Researcher: The target is an anti-sigma factor antagonist from Actinomadura: MTSADRPAPPTGLSRERRPGATVVALRGELDMATAPALREALRIALRDPGALVVIDLADVTFCDASGLALLVGTRRRTEREGAAVVLAAPRPHLARLLEISGLDRYFSVHRTVEAAGLAGPGGGSAAA

The starting antibody Fv is: VH: QVQLQQSAAELARPGASVKMSCKASGYTFKYHRMHWVKQRPGQGLEWIGYIFTLQDEREYNQNFKDKTTLTADKSSSTAYMQLNSLTSEDSAVYYCARFPYRKNSHYWGQGTLVTVSA VL: DIVLTQSPASLAVSLGQRATISCRASESLSEDGDSYLNWFQQTPGQPPKLLIYGASNLDSGVPARFSGSGSGTDFSLNIHPMEEDDTAMYFCQQHLDLPLTFGGGTKLEIK

In silico complex, binder last:
Amino acid sequence: MTSADRPAPPTGLSRERRPGATVVALRGELDMATAPALREALRIALRDPGALVVIDLADVTFCDASGLALLVGTRRRTEREGAAVVLAAPRPHLARLLEISGLDRYFSVHRTVEAAGLAGPGGGSAAA
Amino acid sequence: QVQLQQSAAELARPGASVKMSCKASGYTFKYHRMHWVKQRPGQGLEWIGYIFTLQDEREYNQNFKDKTTLTADKSSSTAYMQLNSLTSEDSAVYYCARFPYRKNSHYWGQGTLVTVSA
Amino acid sequence: DIVLTQSPASLAVSLGQRATISCRASESLSEDGDSYLNWFQQTPGQPPKLLIYGASNLDSGVPARFSGSGSGTDFSLNIHPMEEDDTAMYFCQQHLDLPLTFGGGTKLEIK
Repeated sequence: MTSADRPAPPTGLSRERRPGATVVALRGELDMATAPALREALRIALRDPGALVVIDLADVTFCDASGLALLVGTRRRTEREGAAVVLAAPRPHLARLLEISGLDRYFSVHRTVEAAGLAGPGGGSAAA
Repeated sequence: QVQLQQSAAELARPGASVKMSCKASGYTFKYHRMHWVKQRPGQGLEWIGYIFTLQDEREYNQNFKDKTTLTADKSSSTAYMQLNSLTSEDSAVYYCARFPYRKNSHYWGQGTLVTVSA
Repeated sequence: DIVLTQSPASLAVSLGQRATISCRASESLSEDGDSYLNWFQQTPGQPPKLLIYGASNLDSGVPARFSGSGSGTDFSLNIHPMEEDDTAMYFCQQHLDLPLTFGGGTKLEIK
């Protein structure tokens, strides 16, 4: 059986705190049906986000215009709190959608969460 | 300890240019916007713009778009602001500032006084 | 541009009494229960100092005699009891949208 035969992961998010940053991993489908609940979950998860928010898209299996609007709205709200927002690890479909929509110039998009310049889990960064 | 150390006061003639600096320490420079604010003597505060090096982004108040140039050097954690074509209206204290967000203190530089006189 | 109108422009208050400064915005500064309005204090020759963020939250180390209230378009800074050290300029500032804008300031002094 290929991974295409499996049910999509349940839509949701998880949050991980790191030194000076918050990583939010989104899962499943980002669309008109899921966006309202995800918007509220992101609002709660990103209260006191540190200096940087990394939105980890590795487990996002589908995204449409409503999903893109969710990401844009999340960036706007989080930046009013003084934190920078970047995207990490979009799958090929979502990476293409970001490119076609021009949002790859609006967002800083990184291949991995680690490429966004974060210290690894549980470790502090060496002070310069 | 977060600090924003600004360059020394400038005395300049009309029509000249000046470039001032704001050196940041105690935090990761690229993850925070650096704002610039003008204050003429005895007057209010006027936002000039910001630079955000993580995304190579600059934003300007329309009133300052043709007057100012914002740059930065990530390796030295230093932001710069250049004022062009100086007039007496440009005589002011100029602050760099890191914006407060929830439960974090704001940080302002000590200010750089620019005096434009004939 | 969001215009912030402070009143009064100048205020003299006796020691121990209450000072109230108003800031009115040309459009709502509130979204999802959050208000994007700060209050700053500035003494002569010094940079501004944050007092209140999010309309009503005291910054760390700010005395409890300072309080902020309001939502939408109408906000107030309250100082009670007034002390000598509170003689300064006070500014509201919005960070909902660019350009960031400040109120015109209120000069507060001891009567």

Modeller: All structures and binding effects discussed here are predictions, not measurements.

Researcher: Numbering each chain sequentially, what does heavy-chain (HC) Y31H with light-chain (LC) Y36V do?

Modeller: Predicted affinity falls sharply. HC Y31, in CDR-H1, rests on target L52 and hydrogen-bonds to the backbone of target A116 and G117. LC Y36, in CDR-L1, lies against target R80. Smaller side chains may weaken both patches, but the variant cannot be placed reliably.

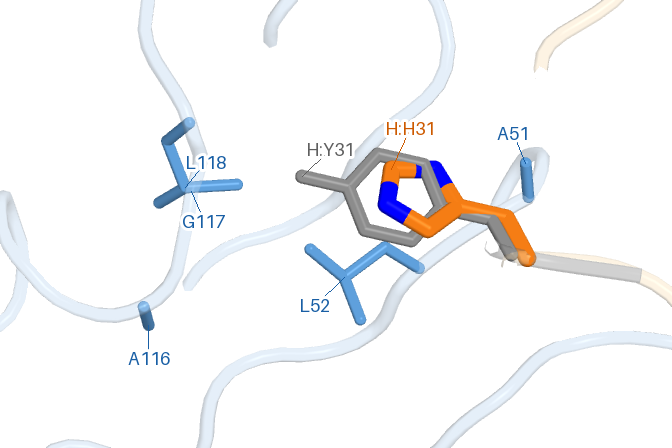
HC Y31H is shown near target L52, A116 and G117, with the old side chain gray, the new one orange and target residues blue. Each close-up shows one of several predicted models, with close polar atoms joined by dashes; the text goes by what most predictions agree on, which may be fewer bonds.

Researcher: What about HC Y31I/Y101F?

Modeller: The pair is predicted to be tolerated, leaving the baseline unchanged. HC I31 gives up the backbone hydrogen bonds but touches target A51 and L52. In CDR-H3, HC F101 loses the bond to target G50 and sits against target E81 and G82. Nonpolar packing appears able to substitute for these hydroxyls.

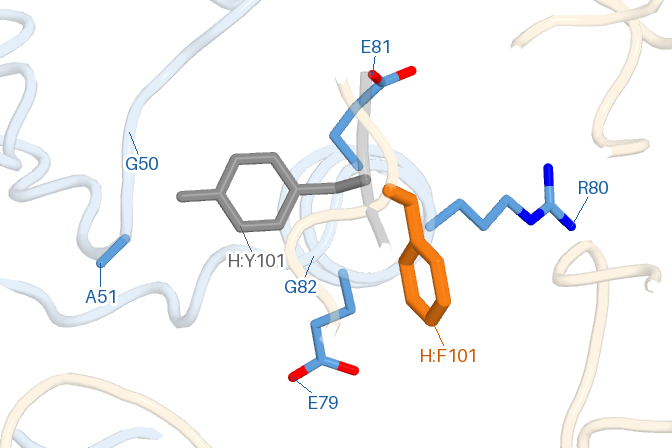
HC Y101F is shown with target G50, E81 and G82.

Researcher: And HC R33K/L54F with LC E31M?

Modeller: That variant ranks worse. HC K33 preserves the salt bridge to target E79, and HC F54, in CDR-H2, meets target V86, which leucine only grazed. LC M31 still touches target R80 but cannot form glutamate's salt bridge. That loss may outweigh the gains, including a new bridge between HC K103 and target D48.

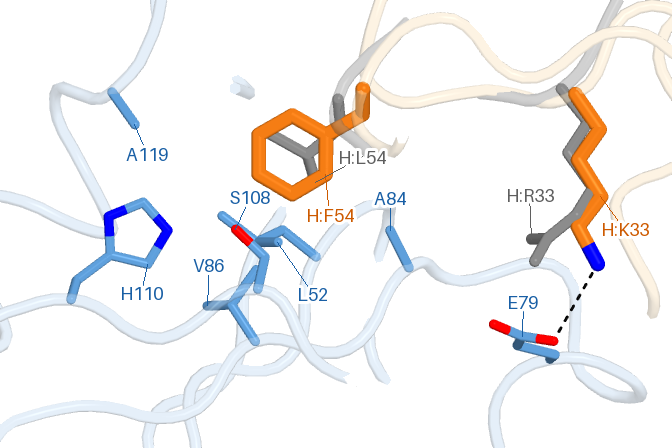
HC R33K/L54F is shown with target E79, A84 and V86.

Researcher: How does HC E57W with LC E31Y/H95A fare?

Modeller: It brings a large predicted loss. In the baseline, HC E57 pairs with target R75 and LC E31 with target R80, whose backbone also hydrogen-bonds to LC H95. The new contacts are uncertain, but removing acidic partners from these arginines is a plausible cause.

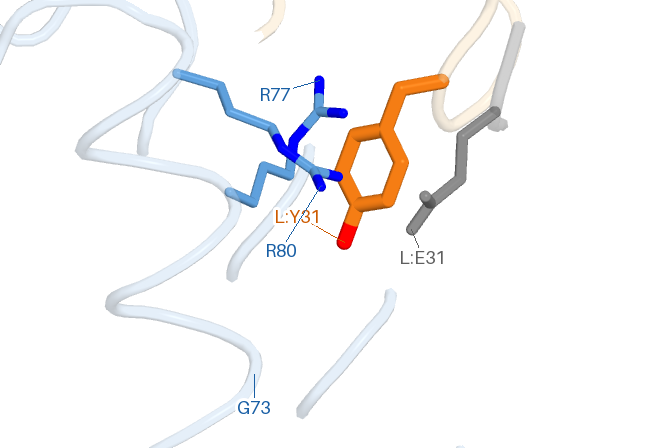
LC E31Y is shown beside target R77 and R80.

Researcher: What happens with HC Q55D and LC L96Y?

Modeller: Predicted affinity is essentially unchanged, so neither is kept. HC D55 adds a hydrogen bond to target S108, which glutamine already touched. LC Y96, in CDR-L3, retains leucine's packing and hydrogen bond with target R80. That bond uses the binder's backbone, which may explain the tolerance.

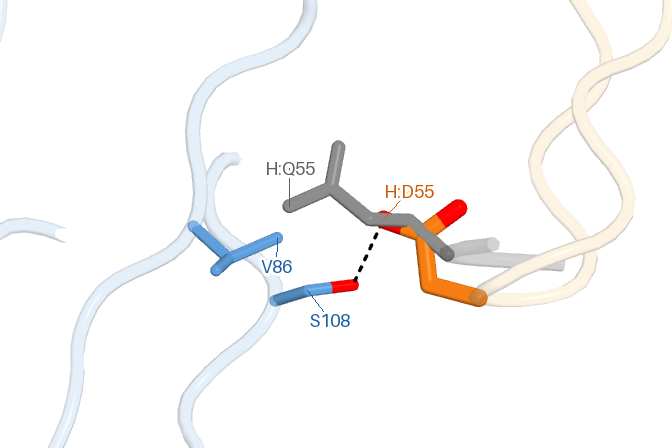
HC Q55D is shown near target V86 and S108, with the old binder overlaid on the new pose.

Researcher: What about HC Y101R with LC E31K?

Modeller: It is far inferior by the score, and no dependable binding geometry emerges. The mutations remove the HC tyrosine lying on target G50 and G82 and reverse the charge facing target R80. Added positive charge probably suits this arginine-rich surface poorly.

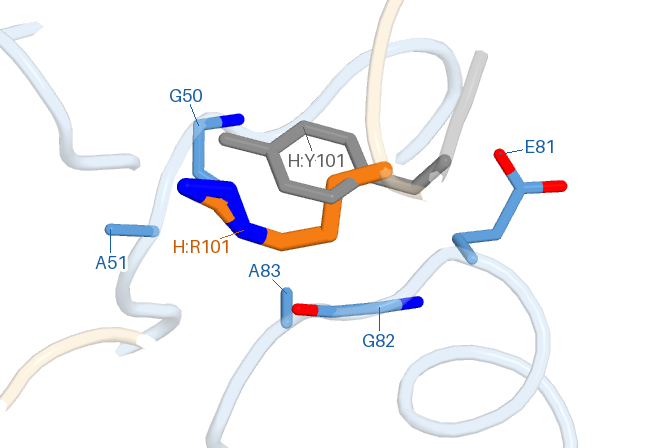
HC Y101R is shown with target G50, E81 and G82.

Researcher: And HC Y31N/Y101I with LC Y36H?

Modeller: This is predicted to be severely damaging. The replaced tyrosines cover target L52, G50, G82 and R80, so their combined loss may strip away too much packing. Without a trustworthy model of the complex, the blame cannot be divided.

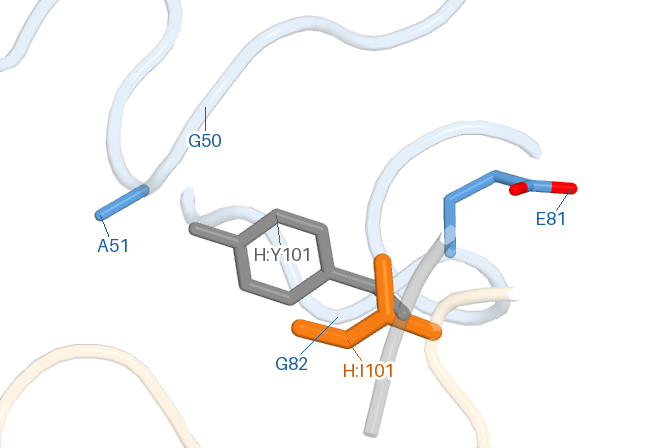
HC Y101I is shown near target G50, A51 and G82.

Researcher: How does HC F52Y/Q55H/P100G compare?

Modeller: Predicted affinity rises, and this becomes the baseline. HC Y52 trades packing against target A84 for a hydrogen bond to target E79. HC H55 reaches beyond target S108 to R75 and F107, and bonds to the backbone of target V85 and Y106. HC G100, like the proline, makes no persistent contact but may loosen CDR-H3. The binder shifts, bringing HC K103 against target D48 while losing some LC contact with target R80. No mutation can be credited alone.

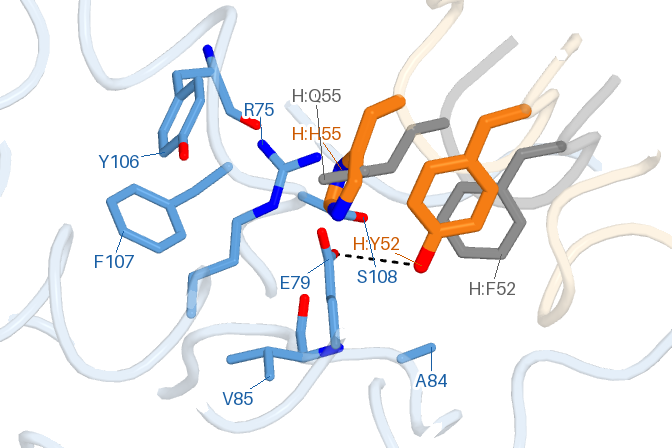
HC F52Y/Q55H is shown with target R75, E79, V85, Y106 and F107.

Researcher: What does HC K30F/Y31E with LC E31Y do?

Modeller: It ranks much worse, with its placement unresolved. HC K30 has no stable contact to lose. Likelier causes are putting a charge where HC Y31 meets nonpolar target L52 and A84, and removing the LC E31 bridge to target R80.

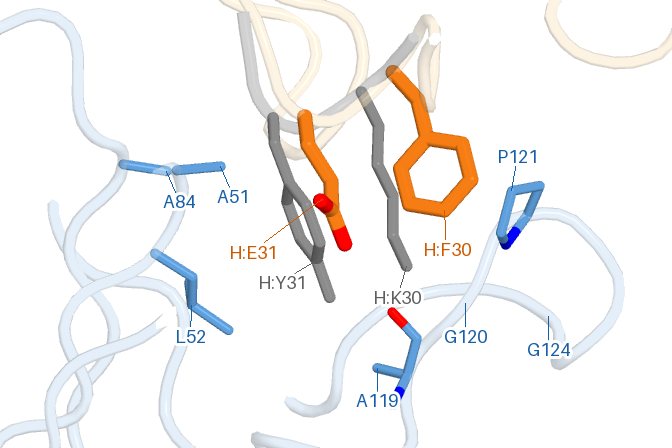
HC K30F/Y31E is shown near target L52 and A84, with the variant overlaid on the earlier pose.

Researcher: And HC T28I/H32T/H55Y?

Modeller: Predicted affinity falls steeply. HC T28 and H32 make little or no contact in the baseline, whereas HC H55 both packs and hydrogen-bonds. Tyrosine may be too long for that site, though the variant's structure is too uncertain to confirm it.

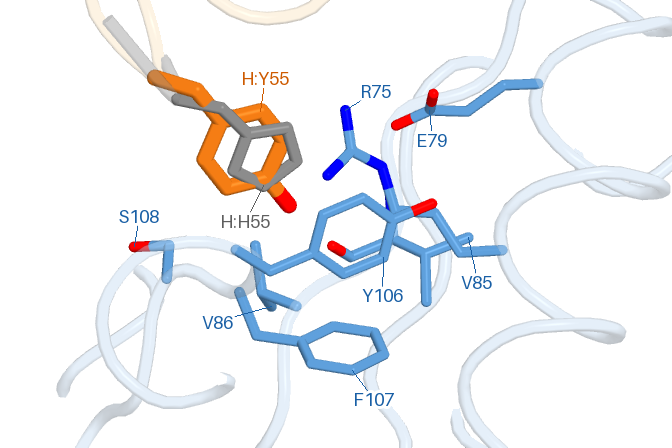
HC H55Y is shown among target R75, V85, Y106 and F107.

Researcher: What about HC R102G/K103R with LC L96F?

Modeller: The result is a predicted gain, and all three mutations carry forward. HC G102 surrenders a salt bridge to target E81 but removes a positive charge near target R47. Where lysine touched target D48, HC R103 hydrogen-bonds to target T22 and the backbone of target R18, A21, D48 and P49. Its guanidinium group suits backbone carbonyls, perhaps offsetting the nearby charge of target R17. The pose shifts, HC N104 settles against target G50 and A51, and LC F96 restores packing with target R80.

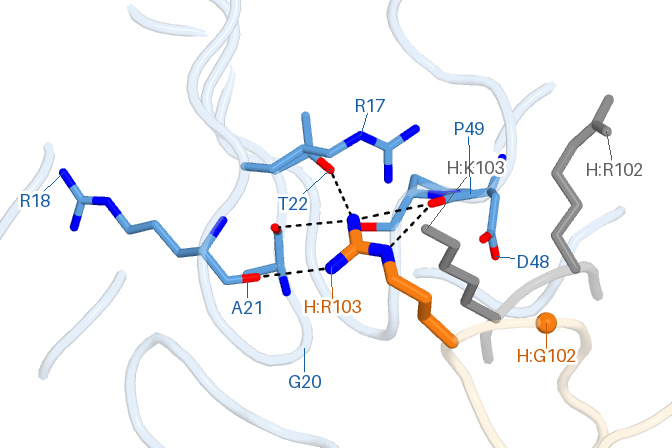
HC R102G/K103R is shown with target R18, A21, T22 and D48, with the old binder overlaid on the new pose.

Researcher: How does HC Y31I/R98S with LC Y36I fare?

Modeller: It is greatly inferior by the score. HC I31 loses contact with target L52 and A116, HC S98 drops a faint contact with target A51, and HC R103 loses its bonds to target R18 and T22. LC I36 still touches target R80. Since HC Y31I was tolerated earlier, losing the LC ring or HC R98's possible support of CDR-H3 may matter more, although the baseline has changed.

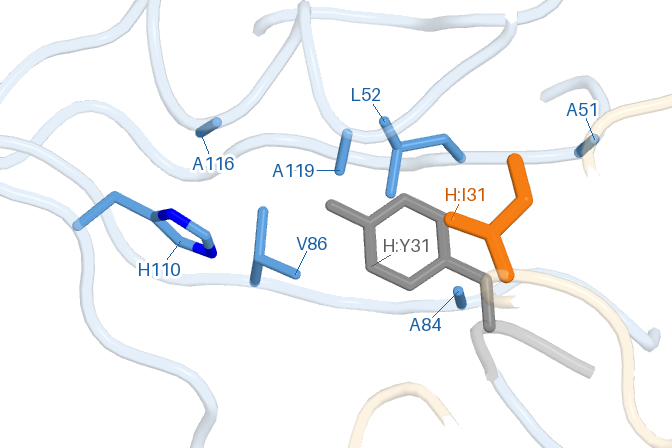
HC Y31I is shown with target A51, L52, A84 and A116.

Researcher: And HC Y31P/G100S/G102S?

Modeller: There is a predicted loss. HC S102 gains a hydrogen bond to target D48, but HC S100 makes no lasting contact, and HC P31 merely brushes target A51, abandoning target L52, A84 and A116. The binder adopts a different pose, possibly because adding proline and replacing glycines reshapes its loops.

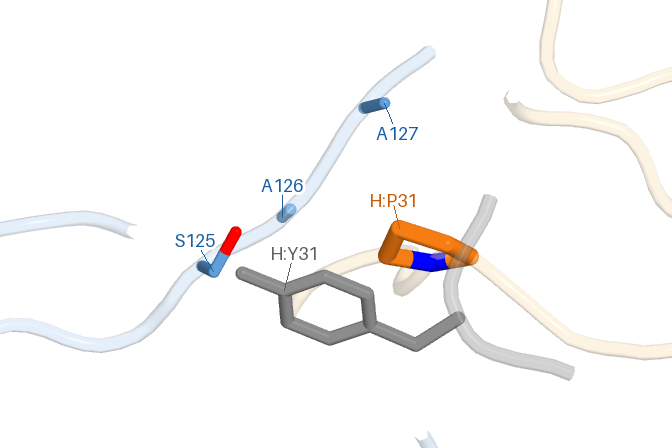
HC Y31P is shown near target S125, A126 and A127, with the old binder overlaid on the new pose.

Researcher: What does HC R33K with LC L98S do?

Modeller: It ranks better and becomes the baseline. HC K33 keeps the salt bridge to target E79 without arginine's close approach to target R75, plausibly easing repulsion, although HC Y52 loses its bond to target E79. LC position 98 has no sustained contact before or after, so contacts cannot explain its contribution. HC R33K also appeared in an earlier losing variant, so its individual benefit remains uncertain.

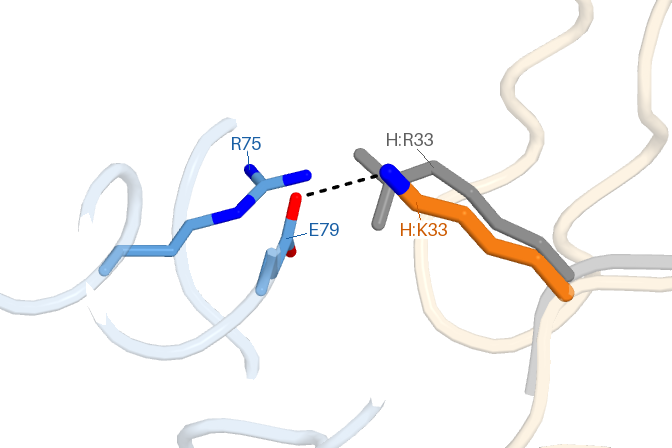
HC R33K is shown with target R75 and E79.

Researcher: Which design ranks best overall?

Modeller: The one carrying HC R33K/F52Y/Q55H/P100G/R102G/K103R and LC L96F/L98S, whose predicted affinity is far above the start: VH: QVQLQQSAAELARPGASVKMSCKASGYTFKYHKMHWVKQRPGQGLEWIGYIYTLHDEREYNQNFKDKTTLTADKSSSTAYMQLNSLTSEDSAVYYCARFGYGRNSHYWGQGTLVTVSA VL: DIVLTQSPASLAVSLGQRATISCRASESLSEDGDSYLNWFQQTPGQPPKLLIYGASNLDSGVPARFSGSGSGTDFSLNIHPMEEDDTAMYFCQQHFDSPLTFGGGTKLEIK

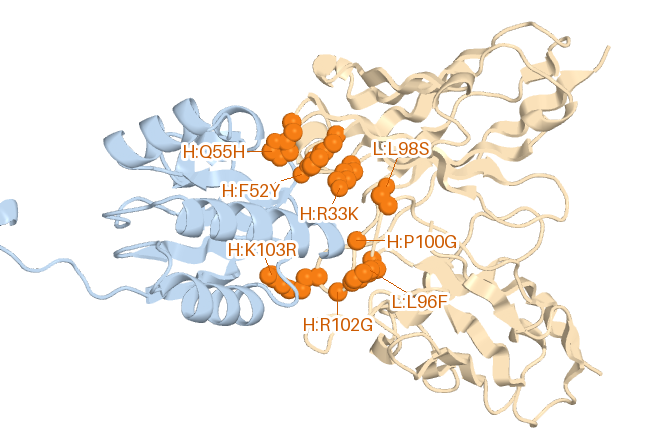
The final complex shows the target in pale blue, the binder in pale orange and the mutated side chains as orange spheres.

Researcher: What does this target want from a binder?

Modeller: The predictions favor acidic partners for its arginines: HC E57 for target R75, LC E31 for target R80, and LC D32 and D34 around target R77 and R47. Target R80 also takes aromatic packing from LC Y36 and F96 and a backbone hydrogen bond with LC H95, while HC K33 pairs with target E79.

They also favor side chains that reach exposed target backbone, notably histidine at HC 55 and arginine at HC 103, with glycines at HC 100 and 102. Tyrosines at HC 31 and 101 supply packing, though isoleucine and phenylalanine, respectively, are tolerated in the starting design.

They argue against placing positive charge beside target arginines without compensating bonds, putting polar residues or proline at HC 31, and replacing LC E31 or Y36. Every variant combines mutations, so each of these preferences is an inference.